# Mutations in a minibinder against a DUF1844 domain-containing protein

The starting design was a 72-residue minibinder, two helices joined by a loop, modelled against a largely helical surface of a DUF1844 domain-containing protein. Every structure and ranking here came from computation, and none from an experiment.

Target sequence: MDGEGKLKQSGSDLDKEHNGTDKFTQKKISKIPEASFSLFASSLVTQALISLGEVENPFLKTKEQNLDQAKFMIDTLQIIKDKTSGNLTDDETKLLETALYDLRMGYVEKTK

Starting binder: SDEEIDRAREMLEGWYEANMAVLERLKRKVRASGRSEDLKRRIEKEIDEIMEYHAIMRDIVREKLRQRAAAR

Predicted starting complex, target first:
């Protein structure tokens, strides 16, 4: 499963689909919420929890565990945290810290 | 094809459900943290906004898929 592709598929494909000529499409486009760092990060958290087997895989409709992929996603989130240091709001930082702690605790539990 | 539209609809709903479950989990973890109540409320509000984003986008795509099915 491609974790990065799912996040972008959900967000960007929806936006592109509503550039049409339909009057209802124009109304809905004006109501689309703004992109945010927390939205982006939460989608990566979703992919990590799917890989941990904590959340159902929407492609397979089952909970499946891939610990190597979970570690990859957790490490990716850590890289993002490090690269964004000094550029996040307090709310964004604390949400990311909370998420990373939860993911790491889950990873340790699955490797016991 | 009708099969492709059905798979896309199932994927849309599955992805929505997965993100909502994760966001509810994050709210519980934030609430249980030792952080200040003001910080908790701000983060929970941000999570609620992300949940709203997913609901809006799910409805937009759901309607787009309905229109494509109806055009056949």
């Amino acid at each position: 499963m491609d974790g990065e592709g799912k996040l972008k598929q959900s967000g960007s494909d929806l936006d592109k689909e509503h550039n049409g000529t339909d009057k209802f499409t124009q109304k809905k486009i004006s109501k689309i919420p703004e992109a945010s760092f927390s939205l982006f990060a939460s989608s990566l958290v979703t992919q990590a929890l799917i890989s941990l087997g904590e959340v159902e895989n929407p492609f397979l409709k089952t909970k499946e565990q891939n610990l190597d992929q979970a570690k990859f996603m957790i490490d990716t989130l850590q890289i993002i945290k490090d690269k964004t240091s000094g550029n996040l709001t307090d709310d964004e930082t604390k949400l990311l810290e909370t998420a990373l702690y939860d993911l790491r605790m889950g990873y340790v539990e699955k490797t016991k | 094809s009708d099969e492709e539209i059905d798979r896309a609809r199932e994927m849309l709903e599955g992805w929505y459900e997965a993100n909502m479950a994760v966001l509810e989990r994050l709210k519980r973890k934030v609430r249980a943290s030792g952080r200040s109540e003001d910080l908790k409320r701000r983060i929970e509000k941000e999570i609620d906004e992300i949940m709203e984003y997913h609901a809006i986008m799910r409805d937009i795509v759901r309607e787009k898929l309905r229109q494509r099915a109806a055009a056949r």

On the binder's first helix, W15, V22 and L26 lay along a hydrophobic stretch of the target that included V45, L49, I50, P58 and L95, while binder R25 and K29 reached nearby acidic side chains. The second helix ran back past target K94, D91 and S38 toward L39 and P33.

1. I56R, on the second helix, ranked far lower than the starting design, which was the initial running best. The isoleucine had rested against target P33, and with arginine the binder could not be placed reliably. A long, charged side chain was probably a poor partner for the nonpolar proline ring.

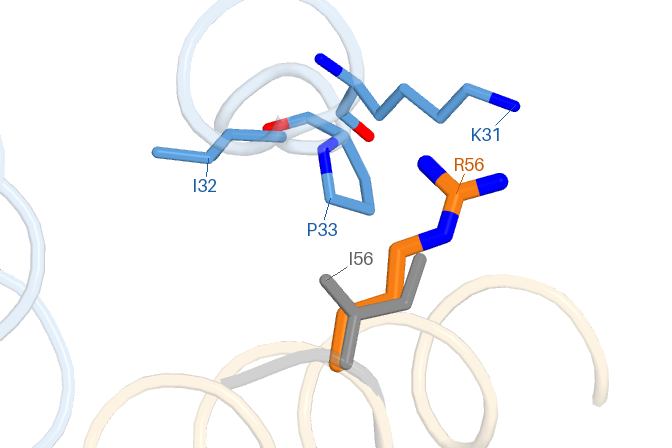
I56R laid onto the earlier pose near target K31, I32 and P33, with the old side chain in gray, the new one in orange and target residues in blue. In every panel, a dashed line is a polar contact in that particular model; the text follows the consensus of the predictions, so the two can differ.

2. K29R, on the first helix, ranked far worse than the start. The lysine had lain against target D102 and formed a salt bridge with it, whereas the arginine candidate had no dependable pose. Since the charge was preserved, the bulk or geometry of the guanidinium group may have been the difficulty.

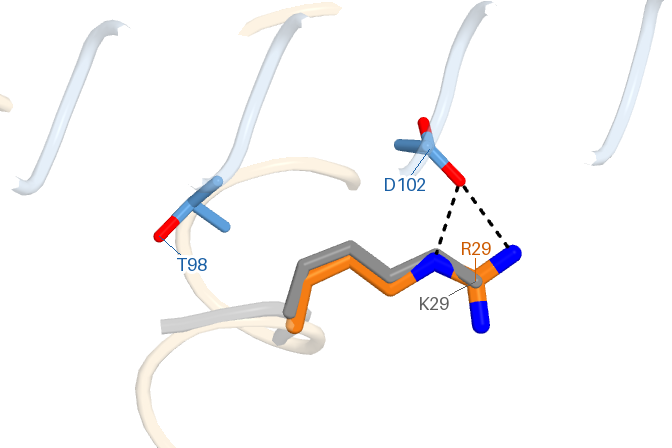
K29R beside target T98 and D102.

3. L26Y and I60D together were computed to be strongly unfavorable. Binder L26, on the first helix, had nestled among target V45, L95 and A99, while I60, on the second, only grazed target I32. No convincing complex emerged. Tyrosine might have crowded the hydrophobic patch, or aspartate might have disturbed the second helix, but the two effects could not be separated.

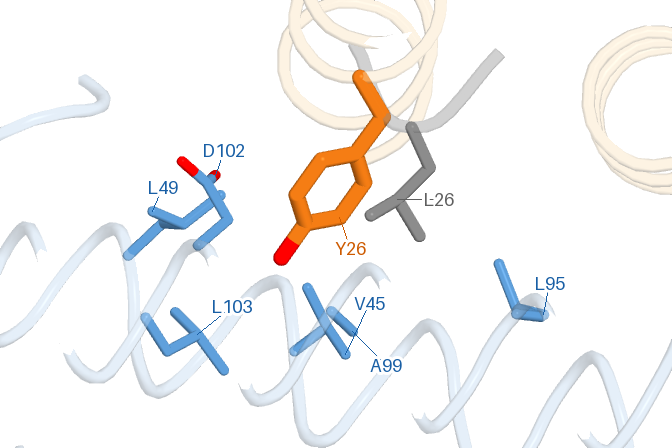
L26Y among target V45, L49, L95 and A99.

4. With W15L, the candidate ranked much lower than the running best. The tryptophan, on the first helix, had spanned target I50 and the loop residue P58, and its replacement left the binder's placement uncertain. Leucine is also hydrophobic, but it presumably could not cover the same surface as the broad indole.

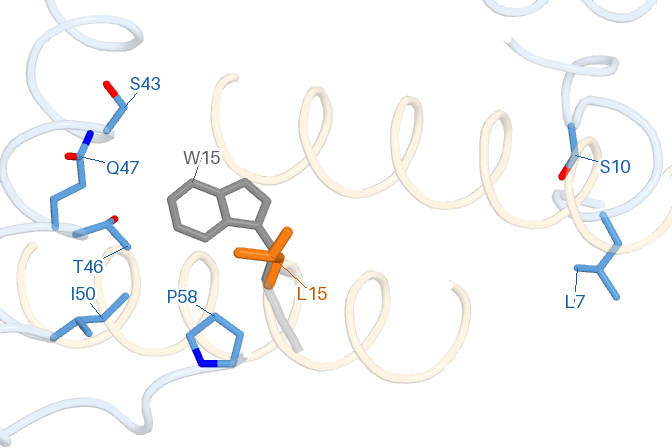
W15L with target T46, I50 and P58.

5. Y53E ranked far worse. On the second helix, the tyrosine had leaned on target P33 and L39; the glutamate met target A35 instead, and the pose shifted. Binder W15 and H54 picked up contacts, but binder R35 lost its hold on target K94 and E97. Exchanging a ring for a charge seemed to have dislodged a hydrophobic anchor.

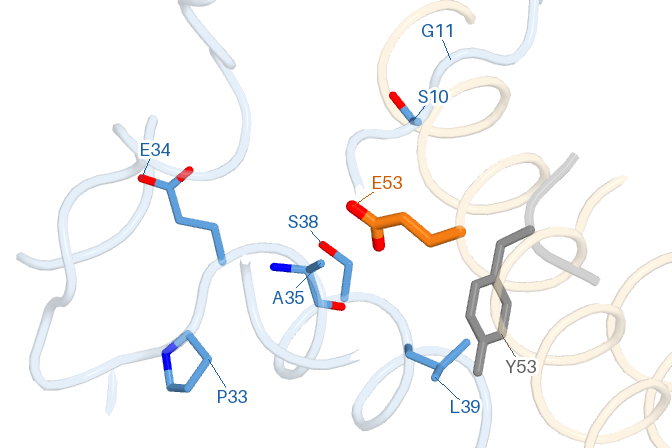
Y53E near target P33, A35 and L39.

6. The pair W15Y and I43H ranked far lower than the start. Binder W15 had covered target I50 and P58, and I43, on the second helix, had fitted against target D91, K94 and L95. The prediction no longer settled on a trustworthy arrangement. Both mutations made a hydrophobic contact more polar, and either or both could have been responsible.

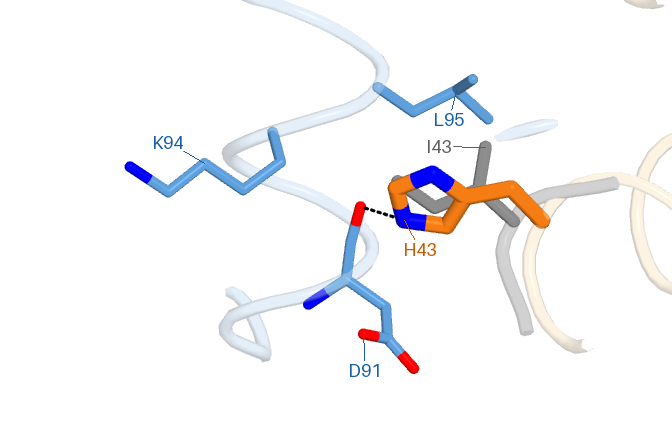
I43H next to target D91, K94 and L95.

7. Y53M was computed to be highly unfavorable. It removed the ring that had contacted target P33 and L39, and the binder could not be positioned with confidence. Methionine is nonpolar but flexible, which suggested that hydrophobicity alone was not enough at this site.

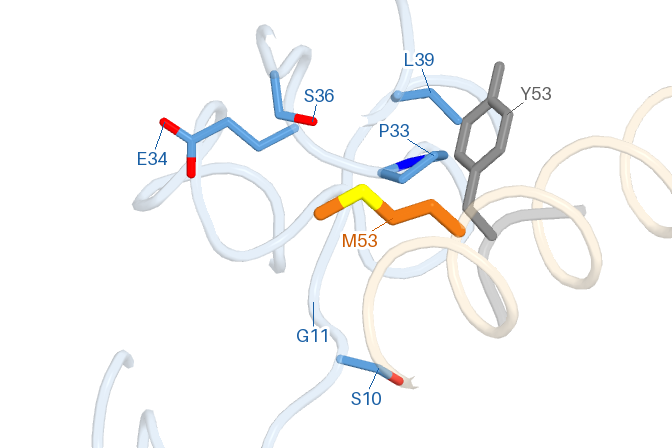
Y53M with target P33, S36 and L39.

8. Y53I also ranked far worse than the running best. Again the tyrosine's contacts with target P33 and L39 gave way to an unreliable model. Taken with the glutamate and methionine results, this pointed to a need for tyrosine's size and flat shape, as aromatic rings often pair well with proline. A role for its hydroxyl remained possible.

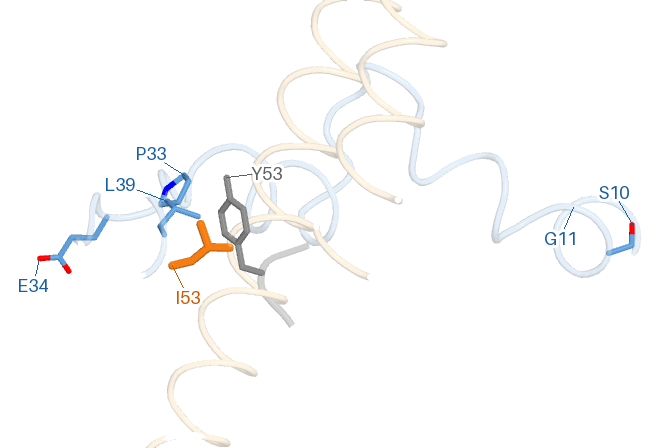
Y53I beside target P33, E34 and L39.

9. The R25Y candidate ranked much lower. From the first helix, the arginine had lain along target L49 and made salt bridges to both E54 and D102. Tyrosine yielded no credible pose. It could in principle supply the nonpolar contact, so the lost positive charge was the likelier cause.

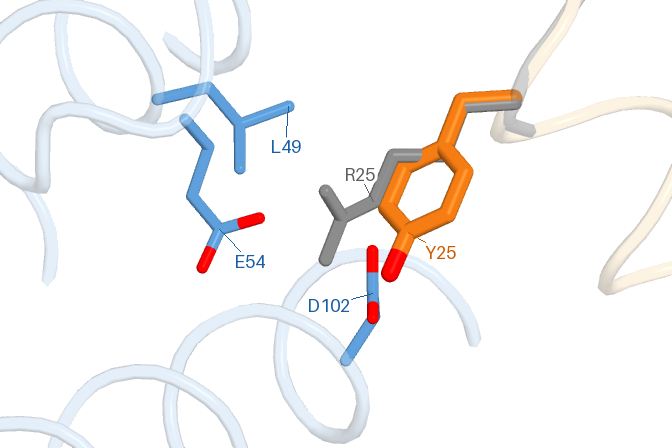
R25Y laid onto the earlier pose, with target L49, E54 and D102.

10. L39A, early in the binder's second helix, ranked higher than the start and became the running best. The leucine had pressed against target D90, D91 and K94, whereas alanine only brushed K94. Trimming a greasy side chain among charged residues may have eased the fit. Binder R42 also came close to the like-charged target K94, so the new contacts offered no clear explanation.

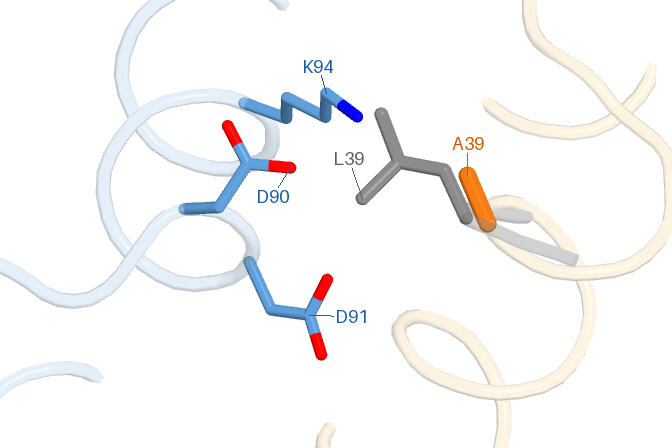
Binder mutation L39A near target D90, D91 and K94.

11. Adding I50W to the L39A design was computed to be strongly unfavorable. On the second helix, the isoleucine had contacted target S38, L39 and S42. Tryptophan kept both serines but traded L39 for target A41 and L95. Although the first helix gained contacts, binder E46 lost its hydrogen bond to target S38, and binder M57 left target I32. The large ring probably wedged the second helix out of position.

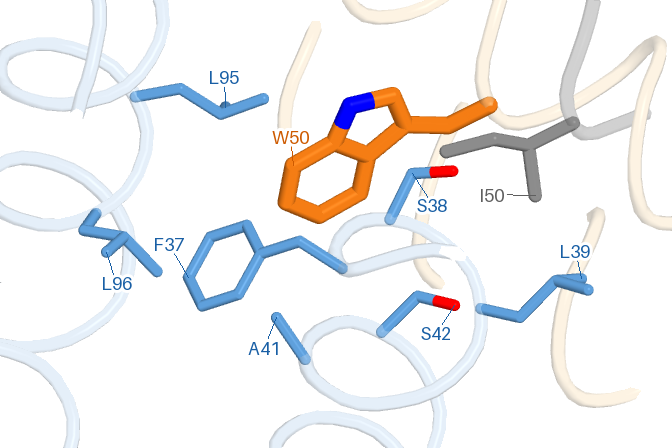
I50W among target S38, L39, A41, S42 and L95.

12. E17K ranked better than the running best and was carried forward with L39A. The glutamate, on the first helix, had no stable partner on the target, while the lysine formed a salt bridge with E56 in a target loop. That charge pairing plausibly explained the gain, though the packing changed too. Binder W15 exchanged target T46 for I50 and P58, binder Y53 gained target I32, and binder I56 and M57 lost contacts.

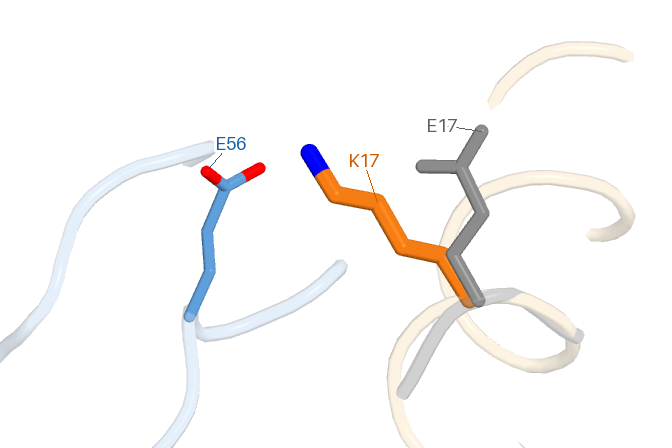
E17K and target E56, with the old binder laid onto the new pose.

13. D2R ranked about level with the running best and was not kept. At the beginning of the binder's first helix, neither side chain engaged the target consistently, which probably explained why reversing the charge mattered so little. Small changes around binder N19 and R35 had no evident net effect.

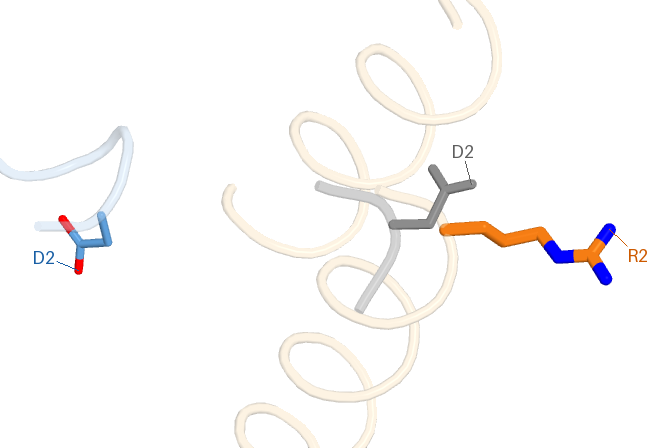
Binder mutation D2R, shown with the target's own D2.

14. A70R was computed to be roughly neutral, leaving the running best unchanged. This position lay at the far end of the second helix, where neither alanine nor arginine held a lasting contact with the target. An extra positive charge apparently offered little without a partner.

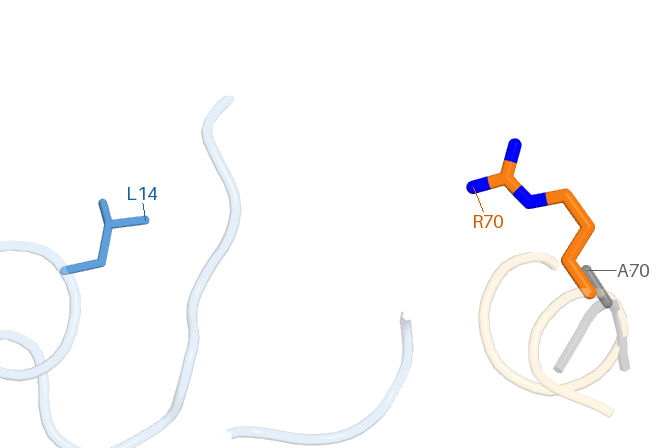
A70R with target L14.

15. L12N and R35F together ranked higher, and both joined the running best. Position 12, on the first helix, had no persistent target contact before or after. In the binder's loop, R35 had made a salt bridge to target E97 and a hydrogen bond to the backbone of target K94, but also sat near that lysine's positive charge. Phenylalanine kept only the packing against K94. Binder A39 now settled against K94 too, and binder R42 was no longer close to its charge. Reduced repulsion was a reasonable explanation, but neither mutation was tested alone.

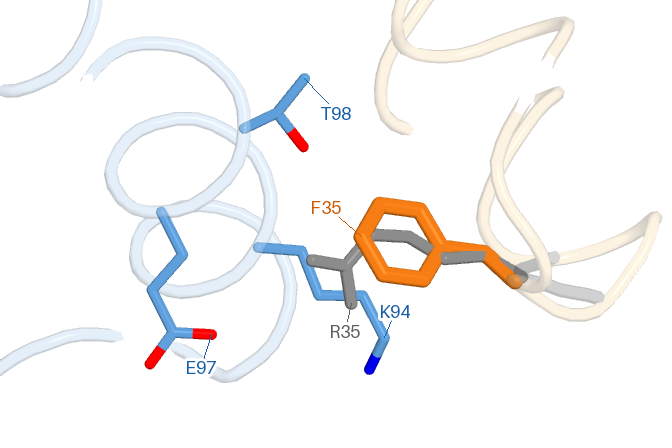
R35F beside target K94, E97 and T98.

16. M11A with I50D ranked about the same as the running best, and neither was retained. Alanine gave up the first-helix methionine's contacts with target P58 and F59. The aspartate stayed against target S38 and L39, adding hydrogen bonds to S36, S38 and the L39 backbone. Nearby, binder E46 gained a hydrogen bond to target S36, while binder I47 lost target L95. New polar contacts may have offset lost packing, or each mutation may have mattered little.

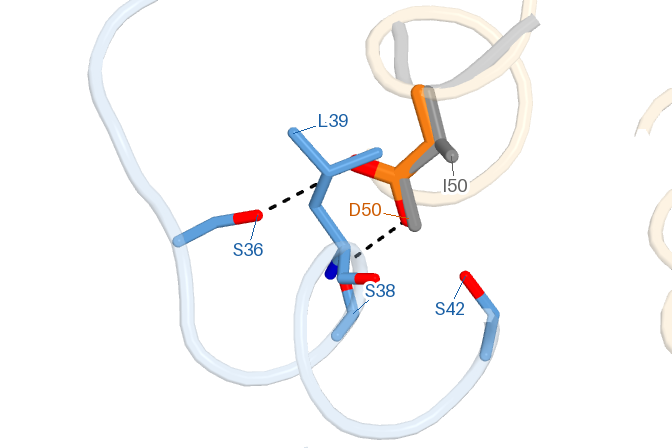
I50D among target S36, S38, L39 and S42.

The best design overall was candidate 15, carrying L12N, E17K, R35F and L39A. It ranked far better than the start, and its interface was predicted with confidence.

Final binder: SDEEIDRAREMNEGWYKANMAVLERLKRKVRASGFSEDAKRRIEKEIDEIMEYHAIMRDIVREKLRQRAAAR

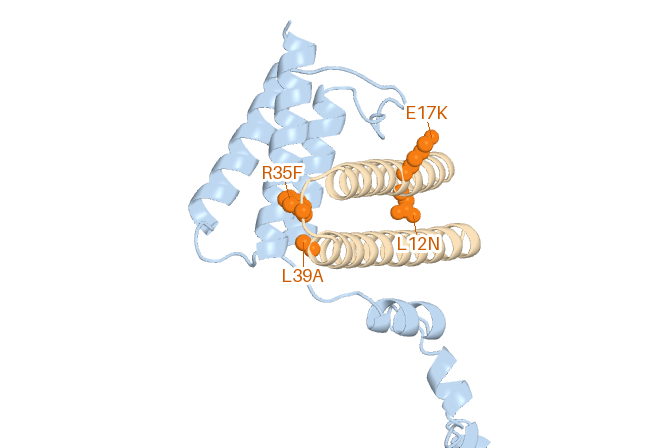
The whole final complex, with the target in pale blue, the binder in pale orange and the side chains that differ from the start as orange spheres.

Against this target, the predictions favored closely fitted hydrophobic side chains bordered by complementary charges. On the binder's first helix, that meant tryptophan at 15 over target I50, P58 and F59, arginine at 25 between target E54 and D102, and lysine at 29 against D102. On the second, it meant tyrosine at 53 by target P33 and L39, and isoleucine at 56 near target I32. Binder L26 and I43 supplied aliphatic contacts around target L95, although they were mutated only alongside other positions.

At the margins, the predictions favored a small residue at binder position 39 and lysine at 17, though its salt bridge to target E56 was not among the final model's contacts. Phenylalanine at 35, beside target K94, was favored in combination with asparagine at 12. The changes to avoid, as modelled, were shrinking W15 to leucine, losing the ring at 53, putting arginine at 29 or 56, replacing the charge at 25 with tyrosine, and forcing a bulky ring into position 50.